The target is an antibiotic biosynthesis monooxygenase from Acetobacteraceae, possibly one domain of it.

Target sequence: MMSEPVYLTAIIEVAPQHADQADRAMQDCIAHSRKEKACQRYFIYRDLEKPGRFVANEIWASSEGLDAHSASPHFQALIATLKTLSAKIEIMKVSPIEPQA

Starting nanobody, numbered sequentially along the chain: QVQLQESGGGSVQPGGSLTLSCAASGYTVSDYANGWFRQAPGKENEGVAAIIAISDFTTYADSVKGRFTISRDNAKDTVYLRMNSLKPEDTAIYYCASSRVNLRLVRIDEYWGQGTQVTVSS

Predicted starting complex, target first:
């Protein structure tokens, strides 16, 4: 079994009146996620043209590392907060397009 | 196979209190985030409170902070919403819900109860 990085992209939308609360919950989750041993990249971006829309880009060193992140208190707290805000969440497991050698 | 059953709804006067219960079966409470949602007549469903099992983190809608408390009993697989200082605006059908995100499988599992009516009026 090879340990391969896992790439995730997520799109998160809340109503504009909830954007600040979602943003604050994301800040806490970002801080804790970047401390995880398996975290290779963890960024959440604000859509500058749609208040309340966010895009996450993540790289995890392995599927086991992603499992640990999924079970973490900070991830579960973010999800619980987003659900209370009626967020729409779309998660994609992705792979990078590489240039040809 | 996850099932959620609410109870404890009813009618109370303004300023009164009620405690709602959500009995869960088919899962271990510590594996899920659990929350309460409500829908008043003519209004959209809104989140009220949520608790994650692993760290007791809780979050509340601004409209209920300081009045409502979410808690859980892991031994009974039950989640509670204690509602104090009730107002007519709290009148709604209250639903419990559970969710789990499995990032490895890119899956969001979400389960809902049937709802229990809470009515606050003179």
């Amino acid at each position: 079994m090879m340990s391969e990085p896992v790439y995730l992209t997520a799109i998160i939308e809340v109503a504009p009146q909830h954007a600040d609360q979602a943003d604050r919950a994301m800040q806490d989750c970002i801080a804790h996620s970047r401390k995880e041993k398996a975290c290779q990249r963890y960024f959440i971006y604000r859509d500058l043209e749609k208040p309340g829309r966010f895009v996450a880009n993540e790289i995890w060193a392995s599927s086991e590392g992603l499992d640990a992140h999924s079970a973490s208190p900070h991830f579960q707290a973010l999800i619980a907060t987003l659900k209370t805000l009626s967020a729409k969440i779309e998660i994609m497991k992705v792979s990078p397009i590489e240039p040809q050698a | 196979q996850v099932q959620l059953q609410e109870s404890g709804g009813g009618s109370v006067q303004p300023g009164g209190s009620l405690t709602l219960s959500c009995a869960a079966s088919g899962y271990t409470v510590s594996d899920y985030a659990n929350g309460w949602f409500r829908q008043a007549p003519g209004k959209e469903n809104e989140g009220v409170a949520a608790i994650i099992a692993i760290s007791d983190f809780t979050t509340y809608a601004d409209s209920v902070k300081g009045r409502f408390t979410i808690s859980r009993d892991n031994a009974k697989d039950t989640v509670y919403l204690r509602m104090n200082s009730l107002k007519p605006e709290d009148t709604a059908i209250y639903y419990c819900a559970s969710s789990r995100v499995n990032l490895r499988l890119v899956r969001i599992d979400e389960y809902w109860g049937q709802g229990t009516q809470v009515t606050v009026s003179s």

All structures and outcomes here come from computation, and none has been measured experimentally.

The first trial, I52L in CDR2, is predicted to bind much more weakly. The binder's Ile52 rests against target helix residues Pro73, Gln76 and Ala77, whereas the leucine variant cannot be placed reliably on the target. The two side chains are isomers, so shape may matter more here than hydrophobicity alone.

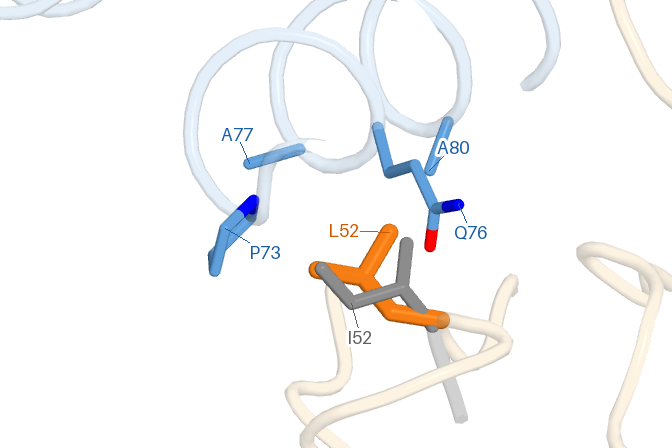
I52L with target Pro73, Gln76, Ala77 and Ala80, showing the old side chain in gray, the new in orange and the target's residues in blue. The close-ups each come from a single predicted structure, whose polar contacts are dashed; some don't hold up in repeat predictions, and the text doesn't count them.

V106L, in CDR3, leaves predicted binding about the same. Leucine keeps valine's contacts with target strand residues Ile91 and Lys93 and adds Met92. Elsewhere, new hydrogen bonds to target Ser63 and Ser70 may be offset by lost packing against Leu8, Ala80 and Ile89. The parent sequence is retained.

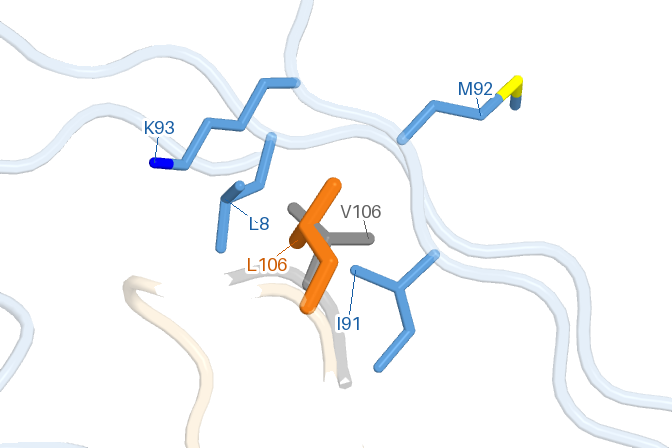
V106L with target Leu8, Ile91, Met92 and Lys93.

The calculation strongly disfavors I52N. As with leucine, no dependable binding arrangement emerges. Asparagine puts a polar amide where isoleucine covered the target's Pro73 and Ala77, probably a poor match for these nonpolar side chains.

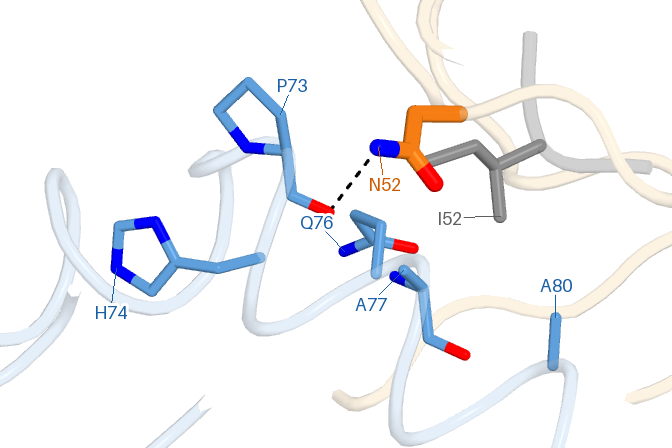
I52N with target Pro73, His74, Gln76, Ala77 and Ala80.

With S99K in CDR3, the nanobody is predicted to bind more weakly. Serine only grazes target Ile79 and Lys83. Lysine lies against Lys83, bringing like charges together, which may explain the penalty. The binder's Ala50 also loses its contact with target Ala80.

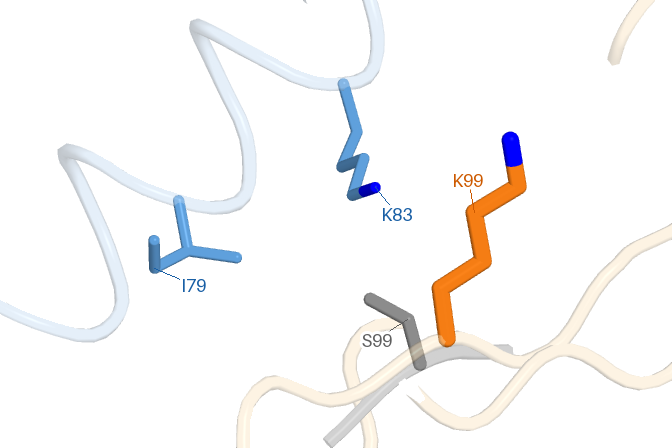
S99K with target Ile79 and Lys83.

I54G, in CDR2, is disfavored by the calculation. Isoleucine covers the ring of target Pro73, while glycine has no side chain and makes no lasting contact. The binder's Ile108 also parts from target Ile89.

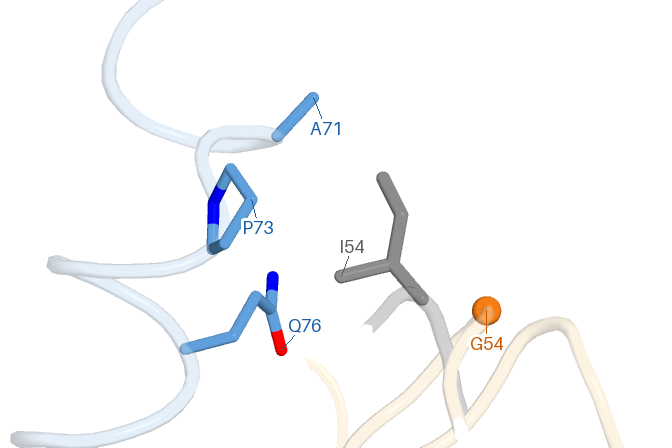
I54G with target Ala71, Pro73 and Gln76.

I54H is also predicted to bind more weakly. Histidine finds no stable partner, and the binder's Ile52 loses target Pro73 too. Together with the glycine result, this suggests that the position needs nonpolar packing against the proline, which bulk alone does not supply.

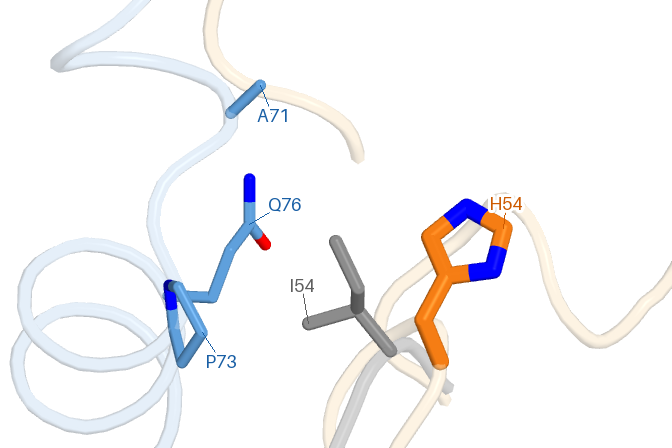
I54H with target Ala71, Pro73 and Gln76.

A33I, in CDR1, is predicted to bind more tightly. Alanine hardly reaches target Ala80, whereas isoleucine meets Gln76, Ile79 and Ala80 along one face of the helix. The larger side chain probably fills a gap over this mostly hydrophobic surface. The mutation joins the parent sequence.

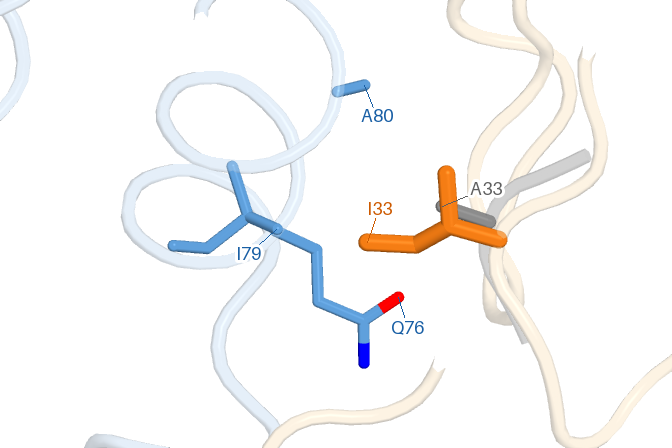
A33I with target Gln76, Ile79 and Ala80.

The calculation disfavors L103V in CDR3. Leucine nestles among target Leu8, Leu66, Ser70, Phe75 and Ile91, and its backbone hydrogen-bonds to Ser70. Valine loses Ile91 and both interactions with Ser70, so it seems too short to fill this largely hydrophobic pocket.

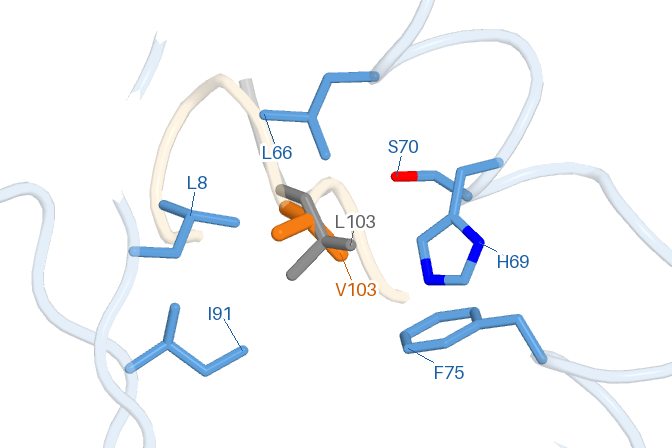
L103V with target Leu8, Leu66, His69, Ser70, Phe75 and Ile91.

S99N makes little difference to predicted binding and is not kept. Serine brushes target Lys83, and asparagine only skims that residue and Ile79, while the binder's Ile54 loses target Ser72. Unlike lysine, a neutral polar residue appears to be tolerated here.

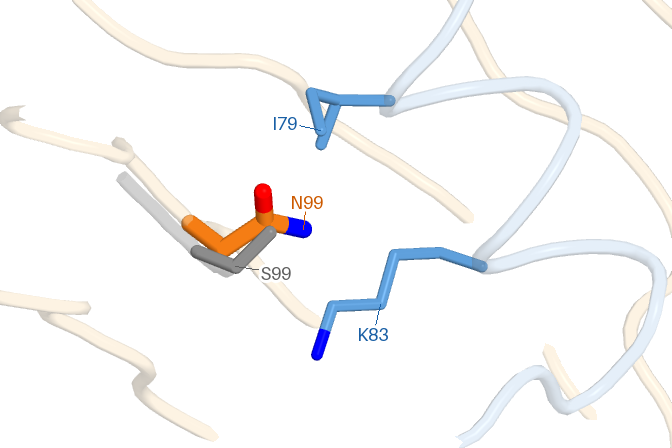
S99N with target Ile79 and Lys83.

V106L, now tried alongside Ile33, is again neither favored nor disfavored. Leucine touches target Ile91 and Lys93 just as valine does, while the binder's Ile54 loses target Gln76 and its Leu103 loses target Leu8. The extra carbon brings no evident benefit, and valine stays.

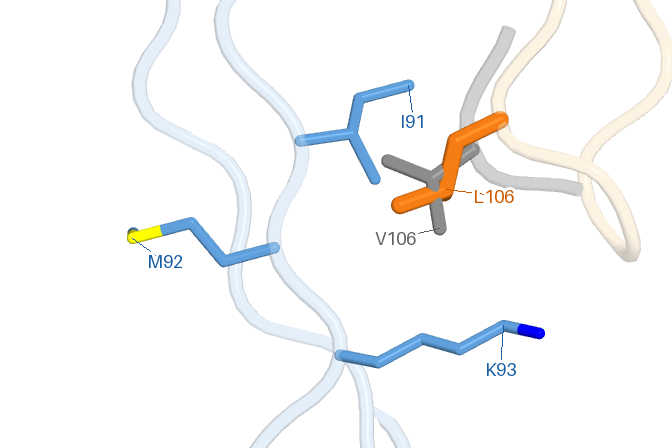
V106L with target Ile91, Met92 and Lys93.

Predicted binding is essentially unchanged by V101W in CDR3. Tryptophan preserves valine's contacts with target Phe75 and Ile79 and extends to Ile89 and Ile91. The site evidently has room for a large ring, but the contacts do not explain why the wider coverage gains nothing. The mutation is not carried forward.

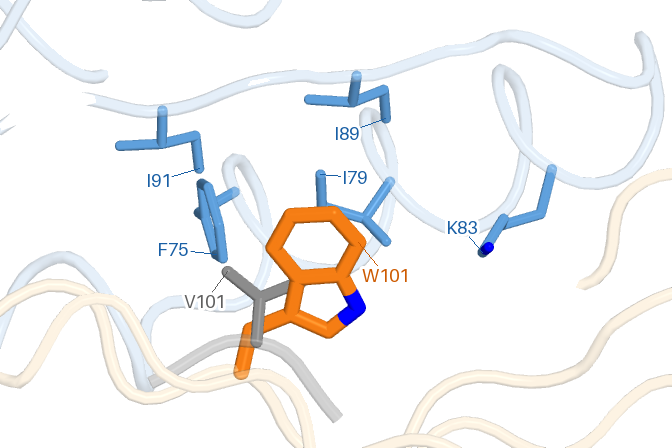
V101W with target Phe75, Ile79, Lys83, Ile89 and Ile91.

I52Y is predicted to bind far more weakly. In the current parent sequence, isoleucine lies against target Gln76, while tyrosine meets Ala77 and Ala80 instead. The binder's Ile54 loses target Ser72, Pro73 and Gln76, and new contacts with target Lys83 and Thr84 do not compensate. The ring may dislodge CDR2, consistent with a site that suits isoleucine's particular shape.

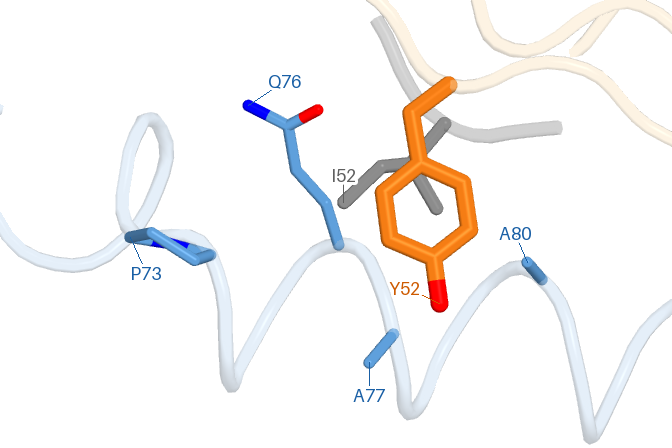
I52Y with target Pro73, Gln76, Ala77 and Ala80.

V101I has no appreciable effect on predicted binding, so the parent sequence stands. Isoleucine contacts target Phe75 and Ile79, as valine does. With tryptophan also neutral, a small hydrophobic residue appears sufficient here.

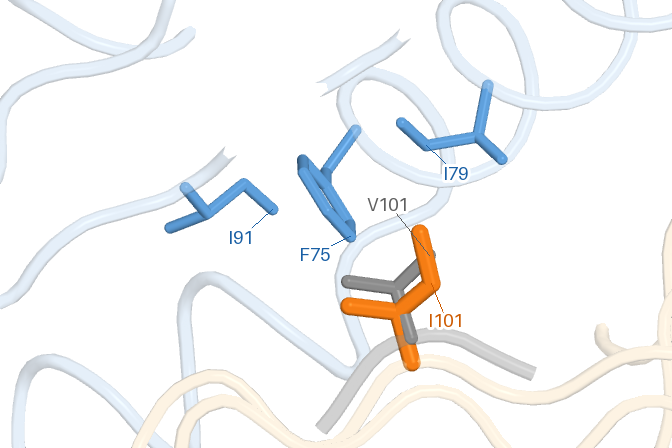
V101I with target Phe75, Ile79 and Ile91.

A50N, in CDR2, is favored by the calculation. Asparagine keeps alanine's contact with target Ala80 and adds a hydrogen bond to Thr84, a plausible source of the gain that a methyl group cannot offer. The backbone of binder Gly47 also hydrogen-bonds to target Ser86, and binder Thr59 and Ser99 settle against target Thr81 and Lys83, respectively, although the Ser72 contact is lost. The parent sequence becomes A33I+A50N.

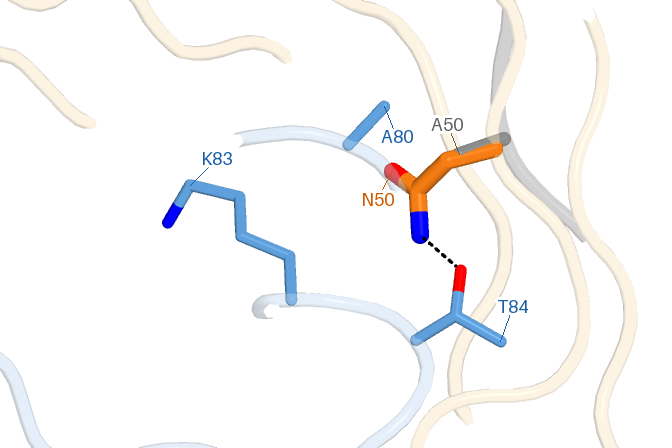
A50N with target Ala80, Lys83 and Thr84.

The V106A variant is predicted to bind more tightly. Though smaller than valine, alanine retains target Ile91 and Lys93 and adds Met92, while the binder's Ile108 gains target Ile89 and Ile91. Less bulk may let CDR3 lie closer to the strand. Leucine also reached Met92 once without benefit, so that contact alone is an unlikely explanation. The mutation is carried forward.

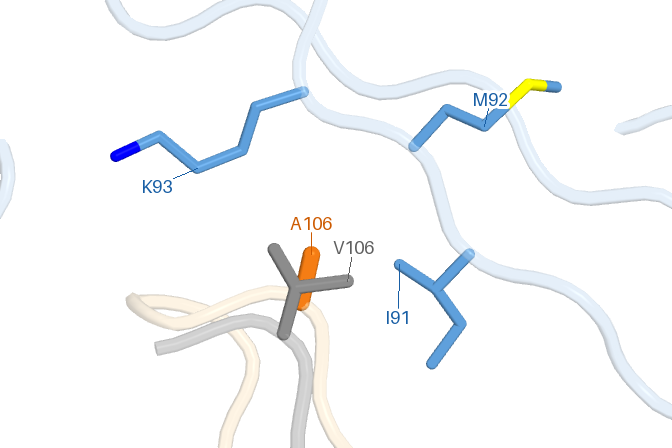
V106A with target Ile91, Met92 and Lys93.

The calculation heavily disfavors I33T. Isoleucine contacts target Ile79 and Ala80, but threonine holds only Ala80, and a contact gained between binder Ile54 and target Gln76 does not make up for it. Threonine shares isoleucine's branching but is shorter and polar. Like the earlier comparison with alanine, this points to a need for hydrophobic reach toward Ile79.

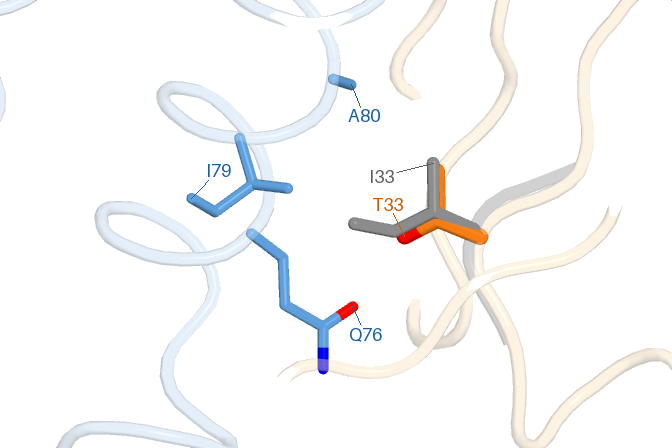
I33T with target Gln76, Ile79 and Ala80.

The best design is A33I+A50N+V106A, which is predicted to bind much more tightly than the starting nanobody and has a confidently modelled interface.

Final sequence: QVQLQESGGGSVQPGGSLTLSCAASGYTVSDYINGWFRQAPGKENEGVANIIAISDFTTYADSVKGRFTISRDNAKDTVYLRMNSLKPEDTAIYYCASSRVNLRLARIDEYWGQGTQVTVSS

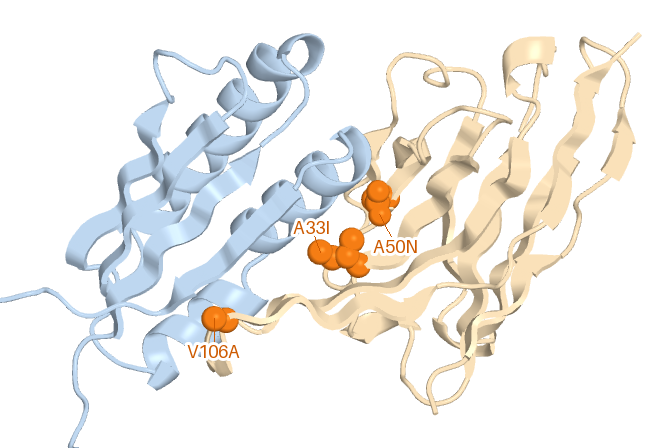
The whole final complex, with the target in pale blue, the binder in pale orange and the side chains that differ from the start as orange spheres.

The predictions favor a binder that covers the target helix from Pro73 to Thr84 with well-fitted side chains. That means isoleucine at binder position 33 against target Ile79 and Ala80, at 52 against Gln76, and at 54 against Pro73. At binder position 50, they favor asparagine, which can hydrogen-bond to target Thr84.

In CDR3, they favor Leu103 in the pocket lined by target Leu8, Leu66, Phe75 and Ile91, and a small residue at 106, with binder Ile108 close by on the target strand. Valine suffices at binder position 101. The modelled salt bridges from binder Arg104 to target Asp67 and from binder Glu110 to target Lys83 are present in both the starting and final designs, though neither was tested by mutation.

The changes to avoid, by these predictions, are above all leucine, asparagine or tyrosine at binder position 52 and threonine at 33. Also disfavored are glycine or histidine at 54, shortening 103 to valine, and placing lysine at 99 beside the target's Lys83.